Side-chain swaps in a minibinder against an Aha1-like protein

The target is the activator of Hsp90 ATPase homolog 1-like protein from Cytophagales.

Target sequence: METSYSILIHARPESVWAALTEPAQMIRWMGDPEMRLEVETDWLPGSPVIVRGFHHVSFENRGTVLAAEKNRRLEYTHLSSVSRLRDIPENHTVFSFLLTPEKEHTLLALSLRNFPTESIRKHFEFYWPATLTILKEVAEENVNDSL

Starting minibinder sequence: MTEEERIAADILKVLRKEYPNVPEETIKEAIQEAGDYIKSQGYPVLYFAQYLKGLEIIDEKLK

Backbone model:
């Protein structure tokens, strides 16, 4: 089963890419600040993507980078320690992001595939639409944040 | 407030946003049933386990 979403982000692909891939930005949209998320990855295909946090207990979301084509396509797998599922490829959900330039904006498309349980699929159906809105806000703030 | 009560309250906060048209009492029942189920299986009642089971129970109640 595959689920898809899209959102128009009022920022150039470079800003959207930075929001998607820079750990300091990822922690701003992936979850609540109280979780004190930490992201560890080099975004090299085949390397791990690890997100650690705390929400009543410590947790770790772990996956593998499948593709990281700068400003165009990001694909990686995901399995959370709180699922209690074995860390094998069959239990990973695949997140696939595609960035399409539209004038000064970016159409961000997210597709999800492979859901090890119905509960995990439903969780993502609630999580990602809301989260994409926050990701949009972070990416659009990058345009205004000069450092 | 006990940790179990805190976890249930946090789950309720999230599930109310996710199911805005479901009566709060139905959501509370699902959270309680999820916790009871997890205990009956001999597992600790962790936030995400109870949340995910609660999603399943709410959907069953809506059928």
């Amino acid at each position: 089963m595959e689920t898809s979403y899209s959102i128009l982000i009022h920022a150039r692909p470079e800003s959207v890419w930075a929001a998607l891939t820079e750990p300091a930005q990822m922690i701003r949209w992936m979850g609540d600040p109280e979780m004190r998320l930490e992201v560890e990855t080099d975004w090299l295909p085949g390397s791990p993507v690890i997100v650690r946090g705390f929400h009543h207990v410590s947790f770790e979301n772990r996956g593998t980078v499948l593709a990281a084509e700068k400003n165009r396509r990001l694909e990686y797998t995901h399995l959370s320690s709180v699922s209690r599922l074995r860390d094998i490829p069959e239990n990973h959900t695949v997140f696939s992001f595609l960035l399409t330039p539209e004038k000064e904006h970016t159409l961000l498309a997210l597709s999800l595939r492979n859901f090890p349980t119905e509960s995990i699929r439903k969780h993502f159906e609630f999580y990602w639409p809301a989260t994409l809105t926050i990701l949009k806000e972070v990416a659009e703030e990058n345009v205004n944040d000069s450092l | 407030m006990t940790e179990e009560e805190r976890i249930a309250a946090d789950i309720l906060k999230v599930l109310r946003k996710e199911y805005p048209n479901v009566p709060e009492e139905t959501i509370k029942e699902a959270i309680q049933e999820a916790g009871d189920y997890i205990k009956s299986q001999g597992y600790p009642v962790l936030y995400f386990a109870q949340y995910l089971k609660g999603l399943e129970i709410i959907d069953e109640k809506l059928k």

All structures and binding outcomes described here are computed, not measured.

The first step, Pro44→Glu, alters a binder loop residue whose backbone hydrogen-bonds to target Arg84. The swap is predicted to be indistinguishable from its parent, the starting design, which is retained. Glu44 keeps the bond, plausibly because it needs no particular side chain.

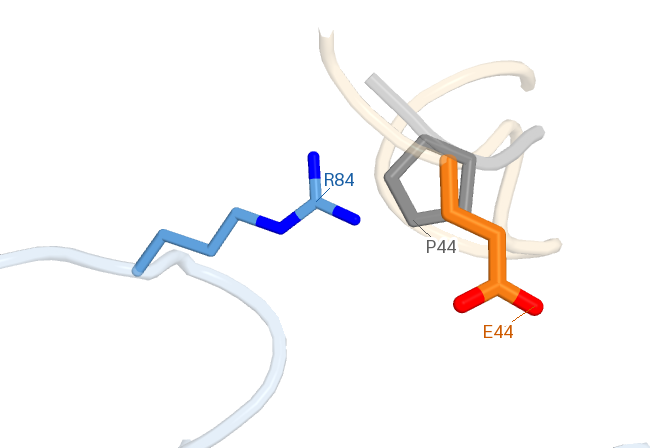
Pro44→Glu beside target Arg84, with the old side chain gray, the new one orange and the target blue. The close-ups each come from a single predicted structure, whose polar contacts are dashed; the text counts only contacts that most of the models share.

Ile38→Glu changes a helix 2 residue with no consistent target contact. In its presence, predicted binding is greatly enhanced, and the variant becomes the parent. Glu38 forms a salt bridge with target Arg84, binder Tyr43 and Ala49 now meet the same arginine, and binder Tyr19 hydrogen-bonds to target Lys122. The charge pair probably anchors the target loop.

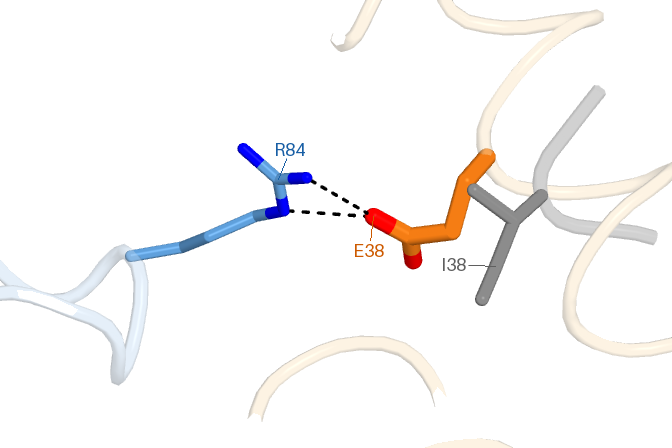
Ile38→Glu beside target Arg84.

Glu38→Trp then replaces that partner of Arg84. By the model's reckoning, the variant is a far weaker binder, so Glu38 stays. No reliable complex emerges, probably because the bulky, neutral indole cannot supply the charge.

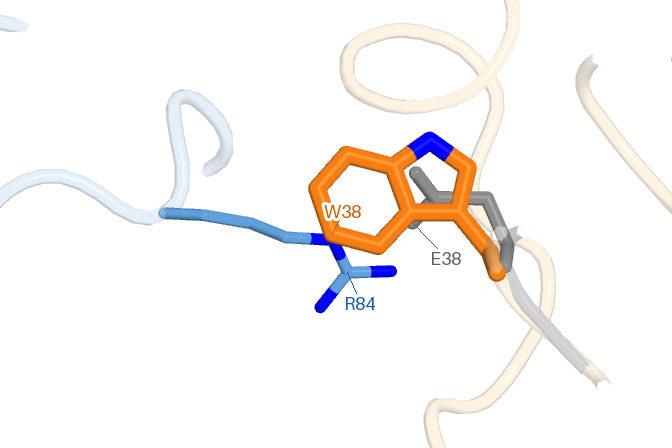
Glu38→Trp laid onto the parent's pose, beside target Arg84.

Pro44→Glu + Ala49→Pro combines the earlier loop swap with one in helix 3, where alanine rests against target Arg84. The pair is predicted to enhance affinity, and both swaps pass into the parent. Glu44 retains the backbone bond and Pro49 the arginine contact. Proline may stiffen the start of the helix, and Glu44 alone was neutral earlier, but Pro49 is not tested separately.

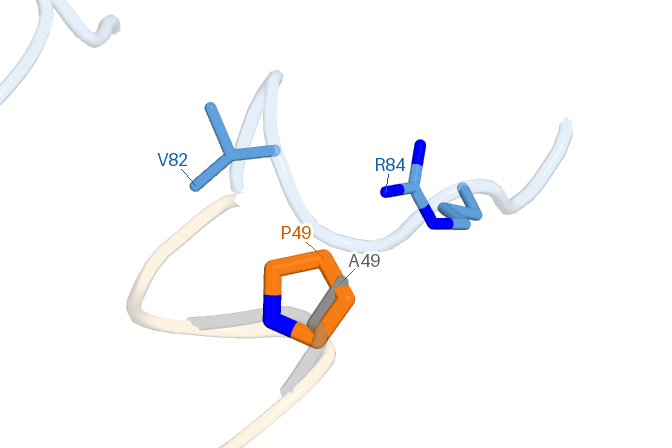
Ala49→Pro beside target Val82 and Arg84.

Tyr43→Glu + Pro49→Leu alters a loop residue and a helix residue that both lie against target Arg84. The prediction flags much looser binding, and the parent stands. The binder cannot be placed with confidence, and either the lost aromatic ring or the lost proline could be responsible.

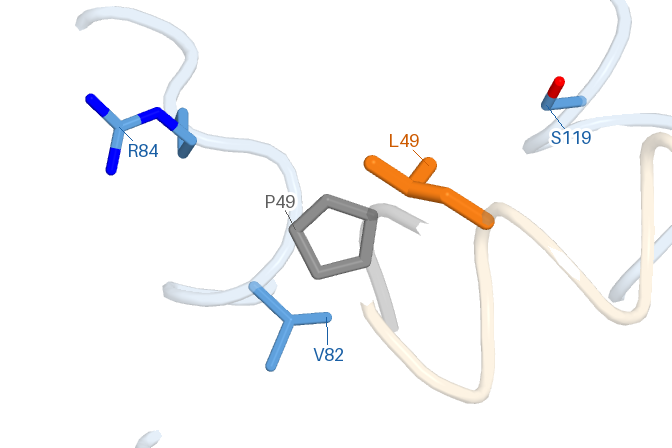
Pro49→Leu beside target Val82, Arg84 and Ser119.

Phe48→Trp + Leu55→Phe enlarges two helix 3 residues, the first touching target Val82 and His123, the second Ser119, His123 and Phe126. With both present, modelled binding is sharply diminished, and neither is kept. Trp48 adds target His55, while Phe55 trades Phe126 for Lys122. New hydrogen bonds form to target Ser119 and His123, but binder Glu3, Tyr19 and Leu52 lose links to His56, Phe126 and Ile120, respectively. One or both larger rings may unsettle the fit.

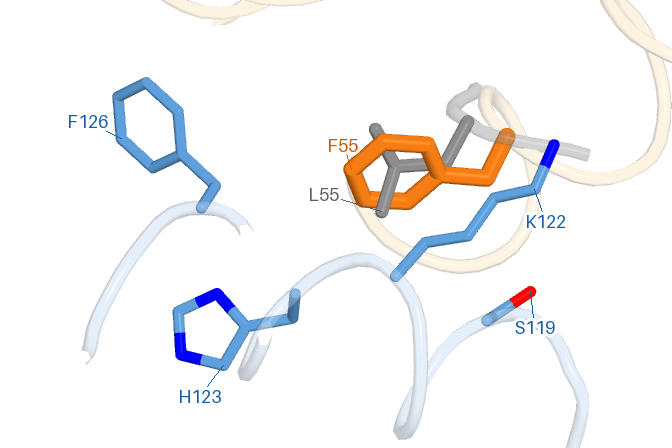
Leu55→Phe beside target Ser119, Lys122, His123 and Phe126.

Phe48→Ile changes only the ring that meets target Val82 and His123. The model rates this a far weaker binder than the parent, and it is dropped. Ile48 keeps Val82 but loses His123, suggesting that a shorter, branched side chain cannot span the target's loop and helix.

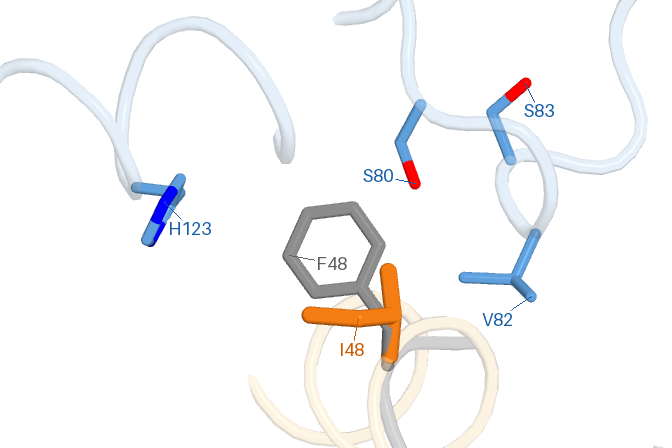
Phe48→Ile beside target Ser80, Val82, Ser83 and His123.

Glu18→Met replaces a helix 1 residue lying against target Phe126. The computed effect on affinity is neutral, leaving the parent unchanged. Met18 touches Lys122 as well as Phe126. Binder Val14 and Lys17 gain contact with Phe126 as Tyr19 and Leu55 lose it, so the changes may cancel.

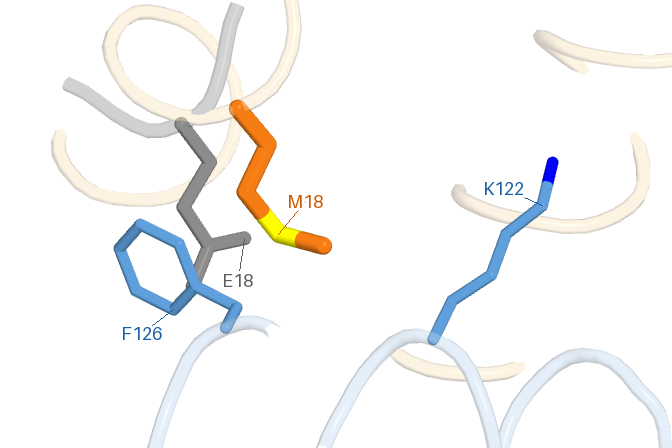
Glu18→Met beside target Lys122 and Phe126.

In Glu3→Leu + Tyr47→Val, the original helix 1 glutamate hydrogen-bonds to target His56, and the helix 3 tyrosine lies against target His55 and His56. The pair is flagged as far looser in prediction and is set aside. Both new residues touch His56, but the hydrogen bond and the His55 contact disappear. Either loss could explain the decline.

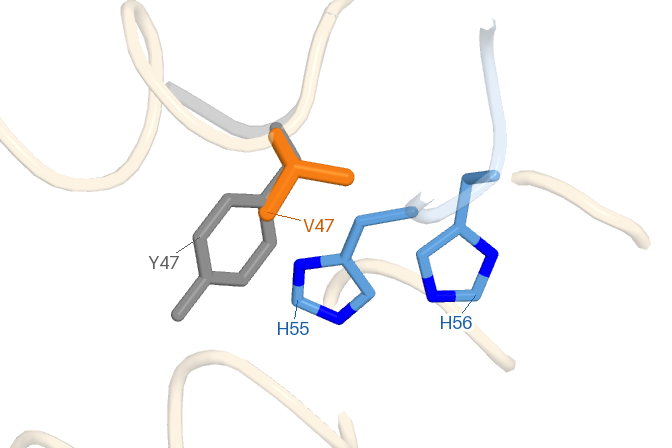
Tyr47→Val beside target His55 and His56.

Tyr47→Phe removes just the hydroxyl from the ring facing those histidines. Predicted binding appears unaffected, and the parent keeps tyrosine. Phe47 reaches both histidines, which suggests that the ring is sufficient.

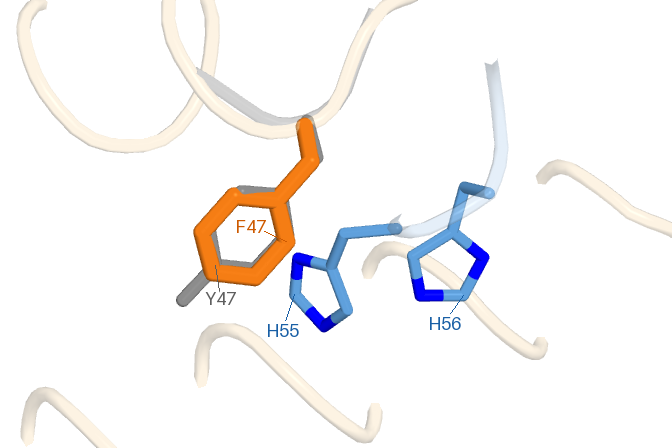
Tyr47→Phe beside target His55 and His56.

Tyr51→Val replaces the helix 3 ring that rests on target His123. By the model's estimate, the variant binds far more weakly, and Tyr51 stays. No dependable binding arrangement is found. Valine probably lacks the reach to cover the histidine, and it also suits helices less well.

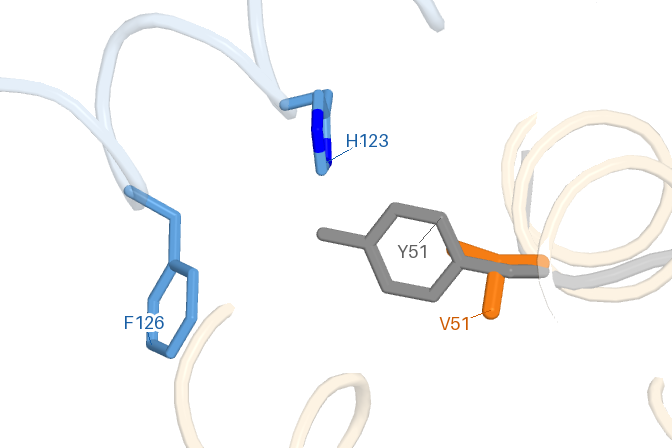
Tyr51→Val beside target His123 and Phe126.

Leu55→Gln puts an amide where leucine meets target Ser119, His123 and Phe126. The swap is predicted to reduce affinity greatly and is not adopted. The binder's position becomes uncertain, perhaps because burying a polar group here costs hydration without adequate return.

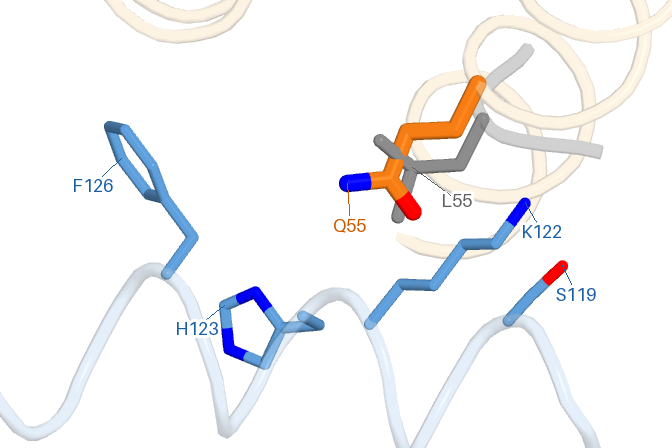
Leu55→Gln beside target Ser119, Lys122, His123 and Phe126.

Tyr43→Glu + Glu44→Asp changes loop neighbours that engage target Arg84 through packing and a backbone hydrogen bond, respectively. The prediction cannot separate this variant from the parent, which remains. Both contacts persist, and Glu43 adds a salt bridge, possibly of little value when Glu38 already supplies one. This tolerance casts suspicion on Leu49 in the earlier pairing with Glu43, without isolating it.

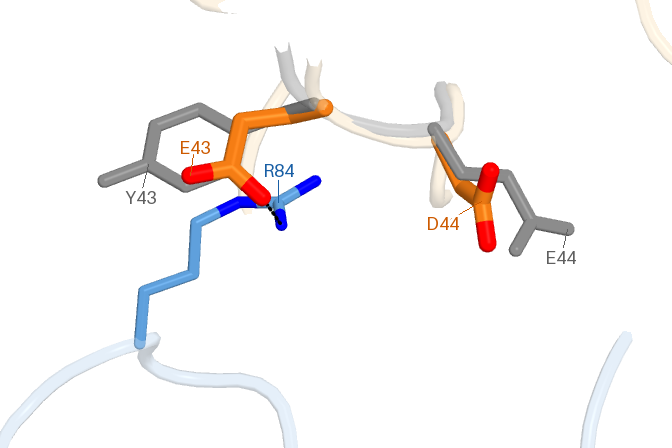
Tyr43→Glu + Glu44→Asp beside target Arg84.

Asp59→Glu lengthens the helix 3 acid that forms a salt bridge with target Lys122. In its presence, modelled binding appears unchanged, and Asp59 is retained. Glu59 preserves the bridge and adds packing against the lysine, so charge seems to matter more than length.

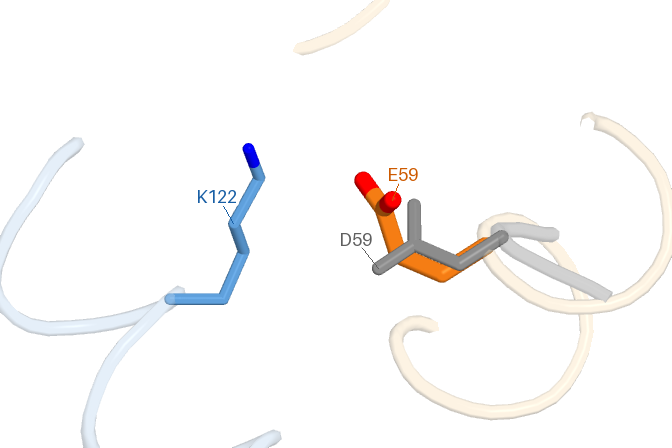
Asp59→Glu beside target Lys122.

Arg6→Lys + Leu55→Ile alters a helix 1 residue that only grazes target His56, along with the leucine facing Ser119, His123 and Phe126. The model reckons the variant as good a binder as the parent, which stays in place. Lys6 remains peripheral, while Ile55 keeps the leucine's partners and adds Lys122, consistent with conserved chemistry at both sites.

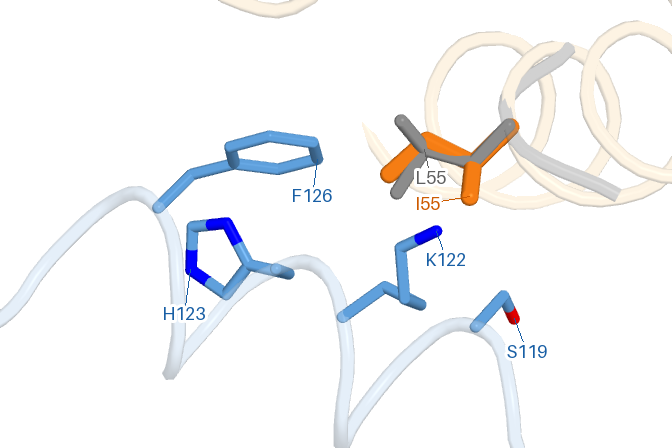
Leu55→Ile, from the paired swap, beside target Ser119, Lys122, His123 and Phe126.

The next step makes Leu55→Ile alone against the same target helix. It is predicted to be affinity-neutral and is not carried forward. Ile55 touches Ser119, Lys122 and His123 but not Phe126, suggesting that this last contact is dispensable for an aliphatic residue of this size.

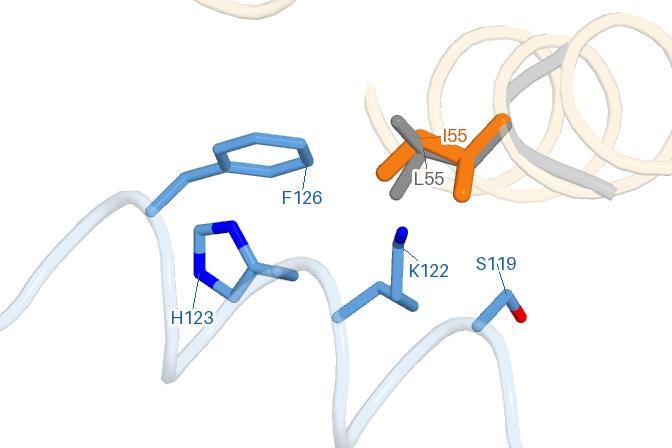
Leu55→Ile alone beside target Ser119, Lys122, His123 and Phe126.

Leu55→Glu presents an acid to the leucine's partners, target Ser119, His123 and Phe126. Predicted binding is far looser, and the parent is kept. Glu55 makes only glancing contact with Ser119, Lys122 and His123, and binder Tyr19 loses Phe126 while Lys17 gains it. As with glutamine, polarity seems ill suited here, despite the target's nearby lysine.

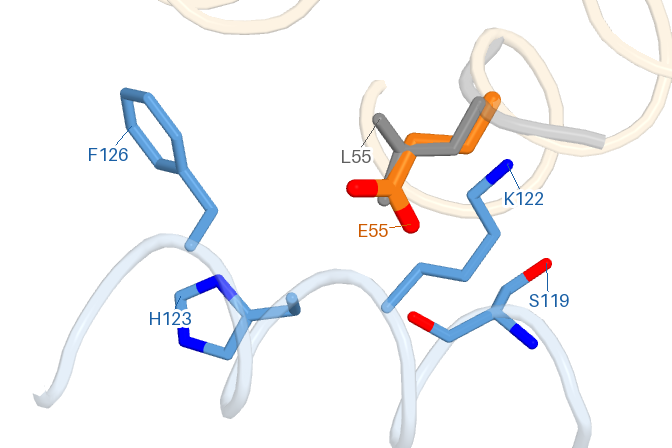
Leu55→Glu beside target Ser119, Lys122, His123 and Phe126.

The best design overall carries Ile38→Glu + Pro44→Glu + Ala49→Pro. Its interface is modelled with confidence, and it is predicted to bind far better than the start.

Final sequence: MTEEERIAADILKVLRKEYPNVPEETIKEAIQEAGDYEKSQGYEVLYFPQYLKGLEIIDEKLK

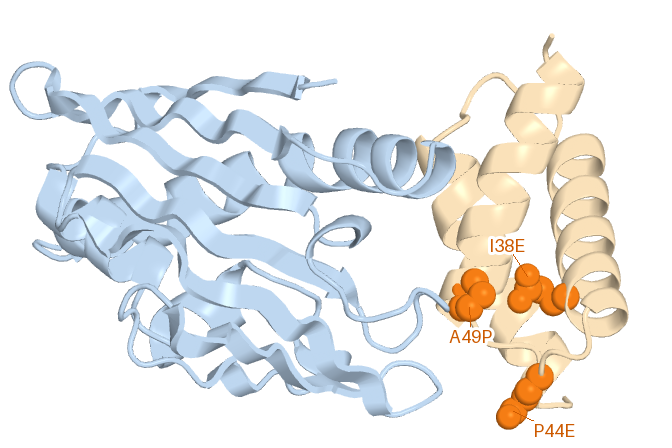
The final complex, with the target pale blue, the binder pale orange and the side chains that differ from the start as orange spheres.

The predictions favor a binder that meets target Arg84 with an acid at position 38, the only single swap to give a large gain. Around that arginine, they favor Pro49 in the company of Glu44, although position 44 bonds through its backbone and accepts several side chains. A second acid, either aspartate or glutamate at position 59, pairs with target Lys122.

Helix 3 appears to carry most of the packing. The favored residues are phenylalanine at 48 to span target Val82 and His123, tyrosine at 51 against His123, leucine or isoleucine at 55 against the target helix, and tyrosine or phenylalanine at 47 against target His55 and His56. Binder Glu3, Ile7 and Asp10 also engage His56, while Glu18 and Tyr19 flank target Phe126. The predictions argue against tryptophan at 38, smaller branched residues at 48 or 51, and polar residues at 55. They also disfavor Phe48→Trp + Leu55→Phe, Glu3→Leu + Tyr47→Val and Tyr43→Glu + Pro49→Leu, though each of these is judged only as a pair.